Designing a minibinder against UPF0262 protein ELI_10965

The target is UPF0262 protein ELI_10965 from Erythrobacter litoralis.

Target sequence: MAQHRISHISLDENTILWRNADIEQERRVAIYDLIEENTFKPVRSNAAGHTGPYRLHLSVQDGRLAMDIRDRDDEELEMLILGLARFRRPIREYFAICDSYYQAIRKATPSEIETIDMARRGVHNHAAELLIERLEGKVETDFPTARRLFTLICVLHIKG

Starting binder sequence: MELTPRERFDERDRRRFILNMLIGGAIRFFKEFEEEVEKGNYEKAKEALKNFKRAVELMEKELE

Structure prediction before any mutation:
Amino acid sequence: MAQHRISHISLDENTILWRNADIEQERRVAIYDLIEENTFKPVRSNAAGHTGPYRLHLSVQDGRLAMDIRDRDDEELEMLILGLARFRRPIREYFAICDSYYQAIRKATPSEIETIDMARRGVHNHAAELLIERLEGKVETDFPTARRLFTLICVLHIKG
Amino acid sequence: MELTPRERFDERDRRRFILNMLIGGAIRFFKEFEEEVEKGNYEKAKEALKNFKRAVELMEKELE
């Protein structure tokens, strides 16, 4: 039975700049949300007869995302390298939005939180569309999955 | 009125994101409180605690 989904995610621990409890919580929730429900079908691996589920290892080096896709036995299937230049602004905007949330809590201005969430949705939706475009022909996925992958890309850029 | 699949996703995702940010804020503000108490800066410690309580109140509101 085909299970074109991610069943396990690991993030590169060699660039550990995130030891704060709030950063670790953000990482944990992002992984949980993605694993709970997703669509992920690597095109080359599927053409070679692999039907999932997949284990995914993510790292960032020199502005490039490395997606190491493996089968259920952790055997390598393929490596996808994606340039992140087009994501530089969305990543920066994501962190600006997070800071805006913290400032809104300090000011006790609930109407600002609504406005900030609208902006957040815009950034996430745009980034998801970019990611789907970048993955075209390489991984078949859907919008919710792409949105959650963008969050993980952001988490990989956290400097503690 | 019928929501599109994208709109339905956005509505479910909003609550999760807001709660995550509030939890992260509470953790940060409580850490600030601990640091200012350790330094003896009780005015700043009170402000951090006020922010922590506000984050908790917003969590309660979101969970109504």

All structures and binding outcomes here are computer predictions rather than measurements.

1. Binder F9, in the first helix, rests against target P144, R147 and R148. What is the expected affinity change for F9Q? None to speak of, so the starting design remains the running best. The variant cannot be placed reliably on the target, which leaves it unclear how a polar glutamine stands in for the aromatic ring.

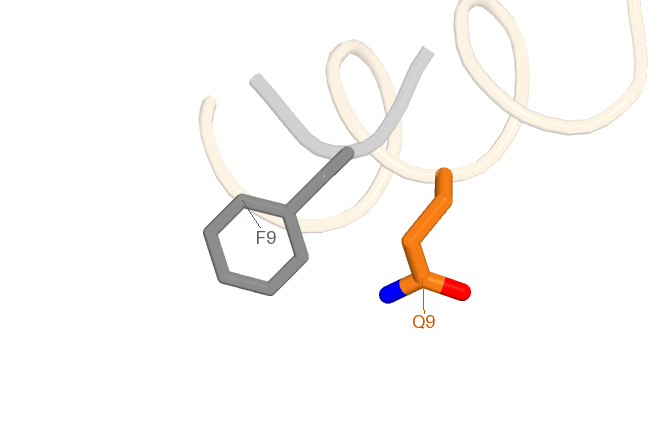
F9Q is shown with the old binder laid onto the new pose, the old side chain gray and the new one orange; target residues, blue in close-ups, are too distant to appear. The close-ups each come from a single predicted structure, whose polar contacts are dashed; the description keeps to bonds found in a majority of the models.

2. Binder R54, in the second helix, hydrogen-bonds to the backbone of target I105 and lies against I105 and A108. Does R54V retain, exceed or fall short of the running best's predicted binding? It falls short. No dependable pose emerges, but valine's short side chain cannot donate a hydrogen bond, a plausible reason for the loss.

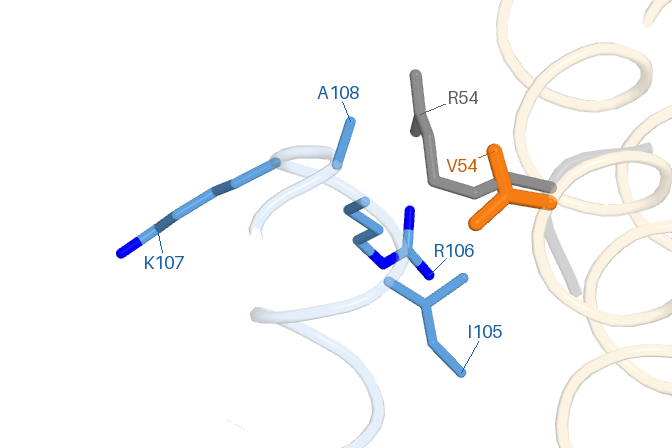
R54V is shown with target I105, R106, K107 and A108.

3. Binder G24 only grazes target D22 and Y102. If we introduce G24H, should we expect the binder to improve? No, expect a decline. Histidine adds a polar ring where there was no side chain, but the variant's placement is too uncertain to reveal a cause.

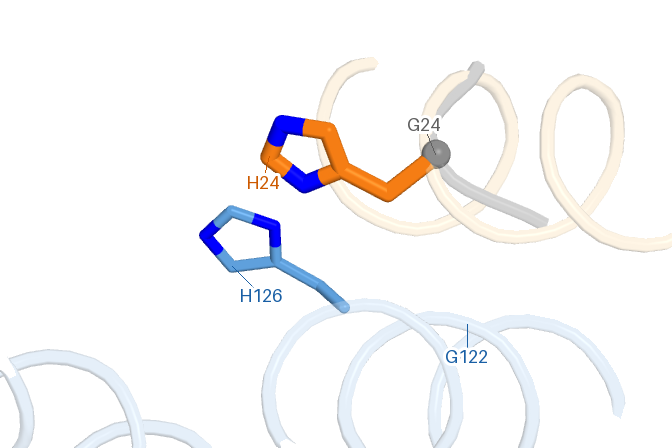
G24H is shown with target G122 and H126, the old binder laid onto the new pose.

4. Binder M21 nestles against target C98, Y101 and Y102. How is affinity expected to change with M21V? Hardly at all. Valine keeps both tyrosines and loses C98, while binder F17 picks up target Y94. A smaller hydrophobic side chain seems to be enough here.

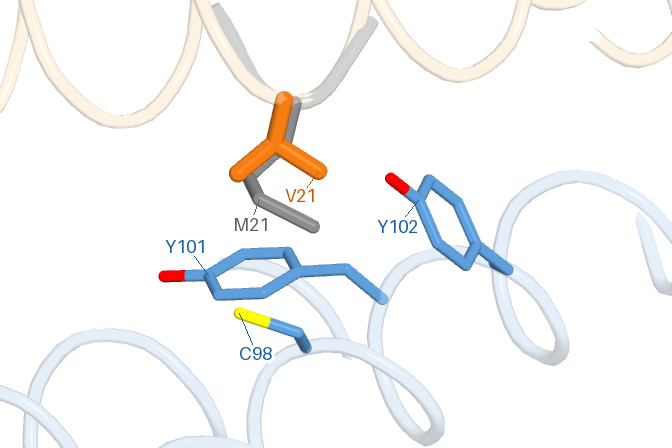
M21V is shown with target C98, Y101 and Y102.

5. Binder D13 forms salt bridges with target R120 and R147. Does D13E match, beat or trail the running best in predicted binding? It matches it. The longer glutamate pairs with target R148 instead, and binder D10 loses its bridge to R147. This arginine-rich patch appears to offer an acid alternative partners, with no net gain from switching.

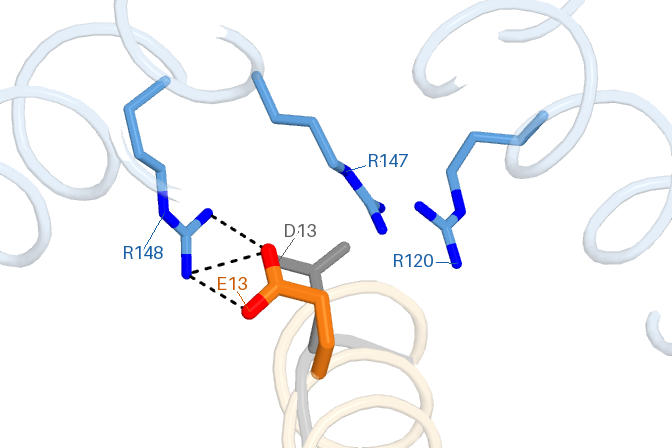
D13E is shown with target R120, R147 and R148.

6. Binder E2 sits in a loop without a lasting target contact, while F9 meets target P144, R147 and R148. Should we expect E2K/F9W to improve the binder? No, expect no meaningful change. K2 also finds no regular partner. W9 keeps the old ring's neighbors and hydrogen-bonds to the P144 backbone, but binder D13 loses its bridge to target R147, so gains and losses may cancel.

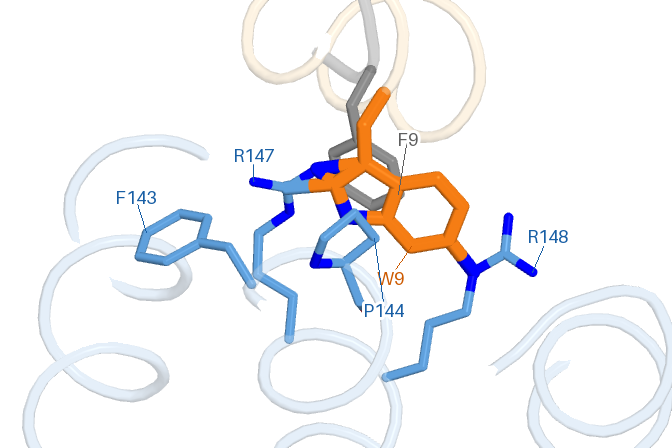
F9W is shown with target F143, P144, R147 and R148.

7. This step returns to binder G24 and its faint contact with target D22 and Y102. What affinity change is expected for G24W? None of note. Tryptophan hydrogen-bonds to the backbone of target D22 and leans on D22, I23 and C98, while binder D13 loses its bridge to target R120. Since this larger ring is tolerated, bulk alone is unlikely to explain the decline with histidine.

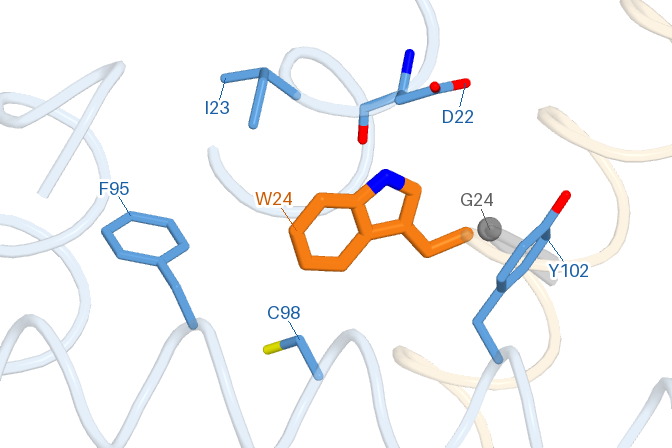
G24W is shown with target D22, I23, F95, C98 and Y102.

8. Binder R54 bonds to the backbone of target I105 and also touches A108. Is R54W predicted to retain, exceed or fall short of the running best's binding? It falls short, and its pose is uncertain. With both a small and a large hydrophobic replacement faring worse, the site probably favors arginine's flexible reach and hydrogen-bonding tip.

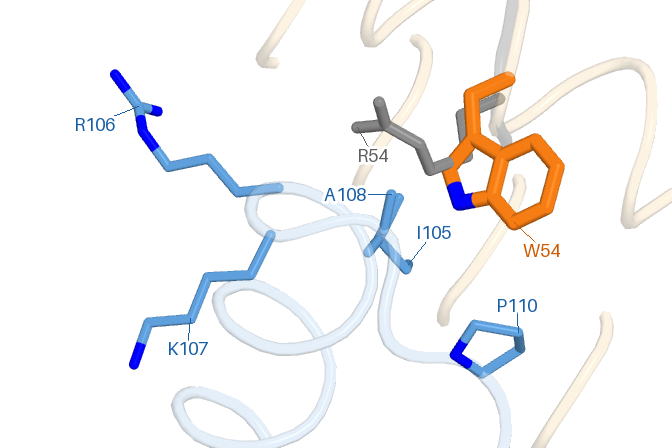
R54W is shown with target I105, R106, K107, A108 and P110.

9. Binder F9 still lies against target P144, R147 and R148. If we introduce F9H, should we expect an improvement? No, expect much the same binding. There is no trustworthy pose to interpret, but together with the glutamine and tryptophan results, this suggests that position 9 has no strict need for phenylalanine.

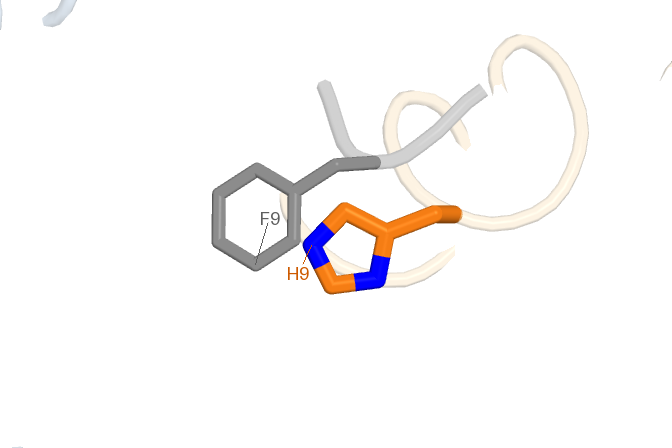
F9H is shown with the old binder laid onto the new pose and no target residue near enough to draw.

10. Binder L22 touches target I105, and F9 sits by target P144, R147 and R148. What is the expected affinity change for F9W/L22F? An increase, and both substitutions enter the running best. W9 rests on P144, while F22 keeps I105 and reaches target I113. The phenyl ring may cover these hydrophobic isoleucines more fully than leucine does. The neutral result with F9W in step 6 points toward L22F, but neither substitution is tested alone, so the gain belongs to the pair.

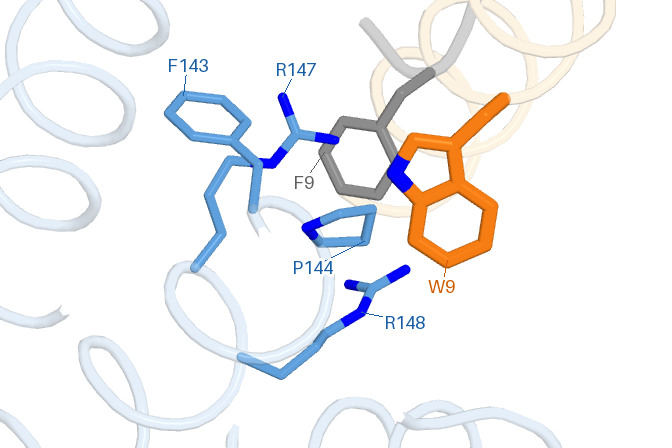
F9W, from F9W/L22F, is shown with target F143, P144, R147 and R148.

11. Binder N20 now hydrogen-bonds to target E26 and touches V29. Does N20Q keep, raise or lower predicted binding? It keeps it, and the running best is unchanged. Glutamine lies against E26 and bonds to its backbone but leaves V29. The longer amide seems to trade one set of contacts for a comparable one.

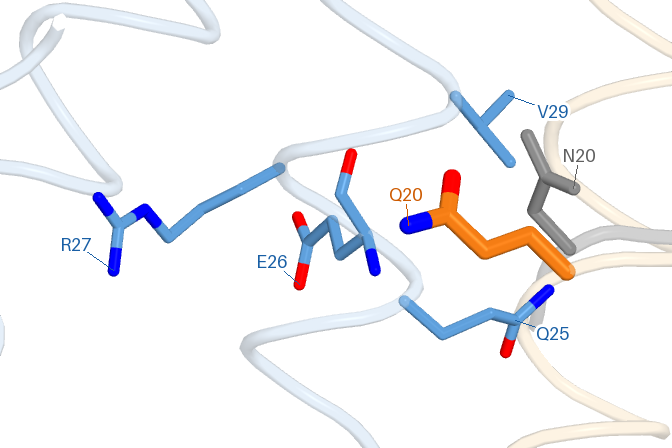
N20Q is shown with target Q25, E26, R27 and V29.

12. Binder G25 just brushes target Y102. If we introduce G25Q, should we expect the binder to improve? Yes, a large improvement is predicted, and the substitution is carried forward. Glutamine settles against target Y101, Y102 and I105. The binder also shifts, with W9 leaving target P144 for R121, H124 and a hydrogen bond to N125. The new side chain probably fills a gap, and replacing glycine may steady the helix, though the repositioning could contribute too.

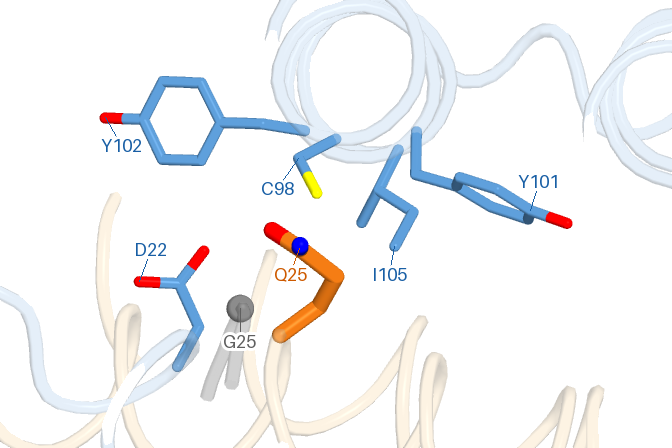
G25Q is shown with target D22, C98, Y101, Y102 and I105.

13. In the shifted pose, binder M21 contacts target C98, Y101 and R120. What affinity change should we expect from M21W? A decrease. Tryptophan keeps those partners and adds target E26, but binder F22 loses target Y101 and binder I23 loses target Q25. The bulky ring may displace its neighbors, which would fit the tolerance of the smaller valine in the earlier pose.

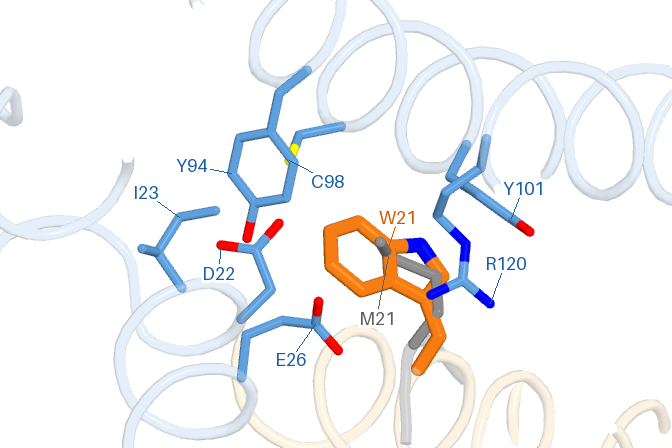
M21W is shown with target residues including E26, C98, Y101 and R120.

14. Binder F17 lies against target R120, R121 and H124, and its backbone hydrogen-bonds to R120. Does F17W retain, exceed or fall short of the running best's predicted binding? It exceeds it and becomes the running best. Tryptophan keeps the backbone bond and the contacts with R120 and H124, exchanging R121 for target R147 and R148. Its broad ring likely suits these arginines, whose flat, charged groups favor aromatic faces. Binder Q25 also gains a hydrogen bond to target D22.

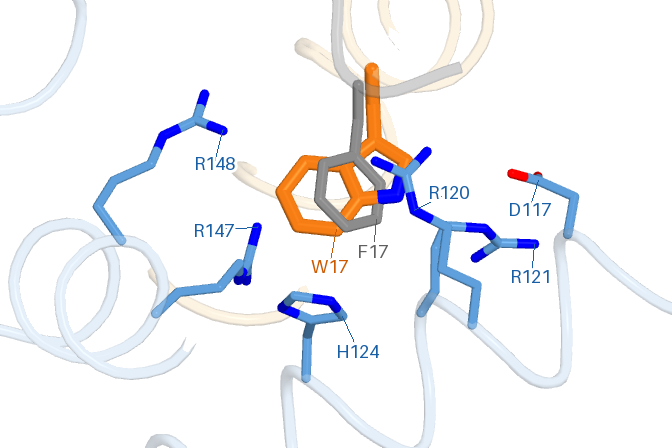
F17W is shown with target D117, R120, R121, H124, R147 and R148.

15. Binder R28 forms a salt bridge with target D22 and rests against Y102. Should we expect R28N to improve the binder? No, expect a decline. Asparagine hydrogen-bonds to target D22 and the A21 backbone, but it carries no charge and no longer reaches Y102. These neutral bonds apparently cannot replace what arginine supplies.

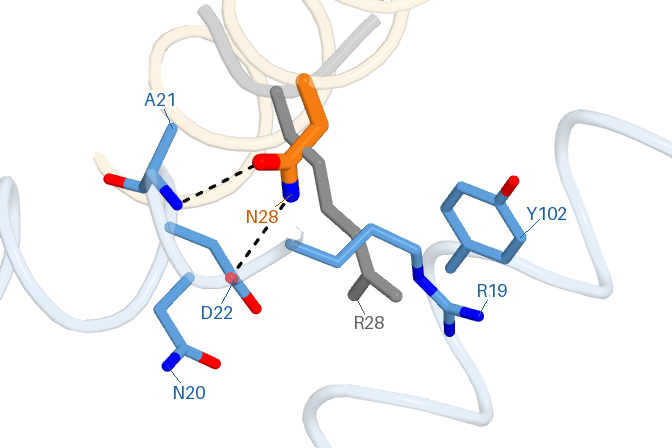
R28N is shown with target R19, N20, A21, D22 and Y102.

16. Binder I27 touches target Q25, and binder N51 touches target R106. What is the expected affinity change for I27G/N51V? A decrease. G27 scarcely reaches target A21, while V51 keeps R106 and adds target I105. Farther away, binder R6 and R14 lose their salt bridges to target E129 and D117, respectively. Glycine may cost both packing and helix stability, but the effects of the two substitutions cannot be separated.

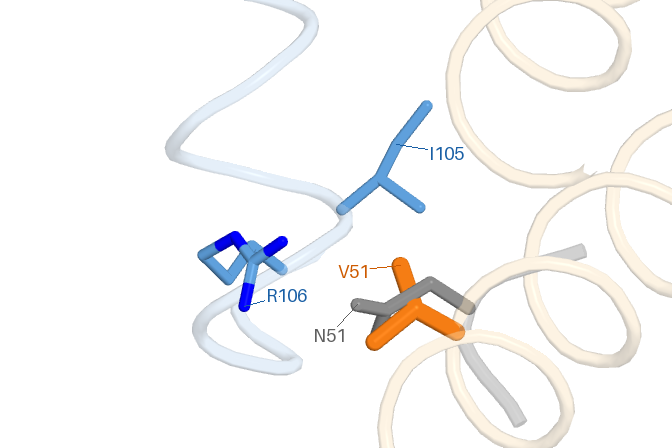
N51V is shown with target I105 and R106.

The best design overall carries F9W/F17W/L22F/G25Q. It is predicted to bind far better than the start, and its interface is modelled with confidence.

Final binder sequence: MELTPRERWDERDRRRWILNMFIGQAIRFFKEFEEEVEKGNYEKAKEALKNFKRAVELMEKELE

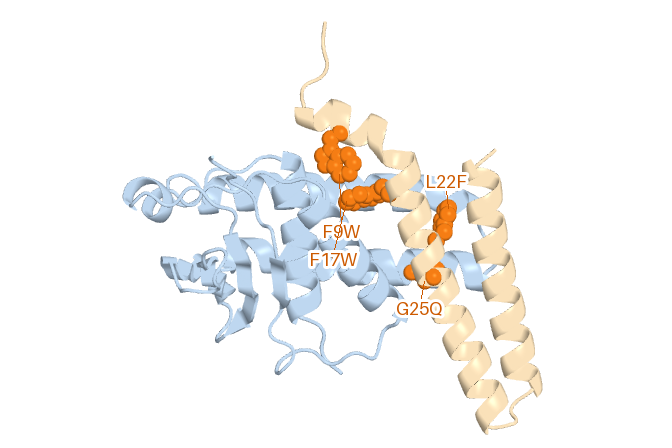
The final complex shows the target in pale blue and the binder in pale orange, with side chains that differ from the start as orange spheres.

What does this target want from a binder? The predictions favor a first helix that closely covers the surface around target Y101, Y102, I105 and I113. Glutamine at binder position 25 brings a large gain there, alongside a modestly sized hydrophobic residue at 21 and phenylalanine at 22, whose benefit is seen only together with W9. At binder position 17, they favor a broad aromatic ring facing target R120, H124, R147 and R148. They also favor keeping arginine at binder position 28, for target D22 and Y102, and at 54, for the backbone of target I105 and R106.

Binder positions 9, 13 and 20 appear tolerant of the substitutions tried. The predictions argue against histidine at 24, tryptophan at 21, a short neutral side chain at 28, hydrophobic replacements at 54 and the I27G/N51V pair.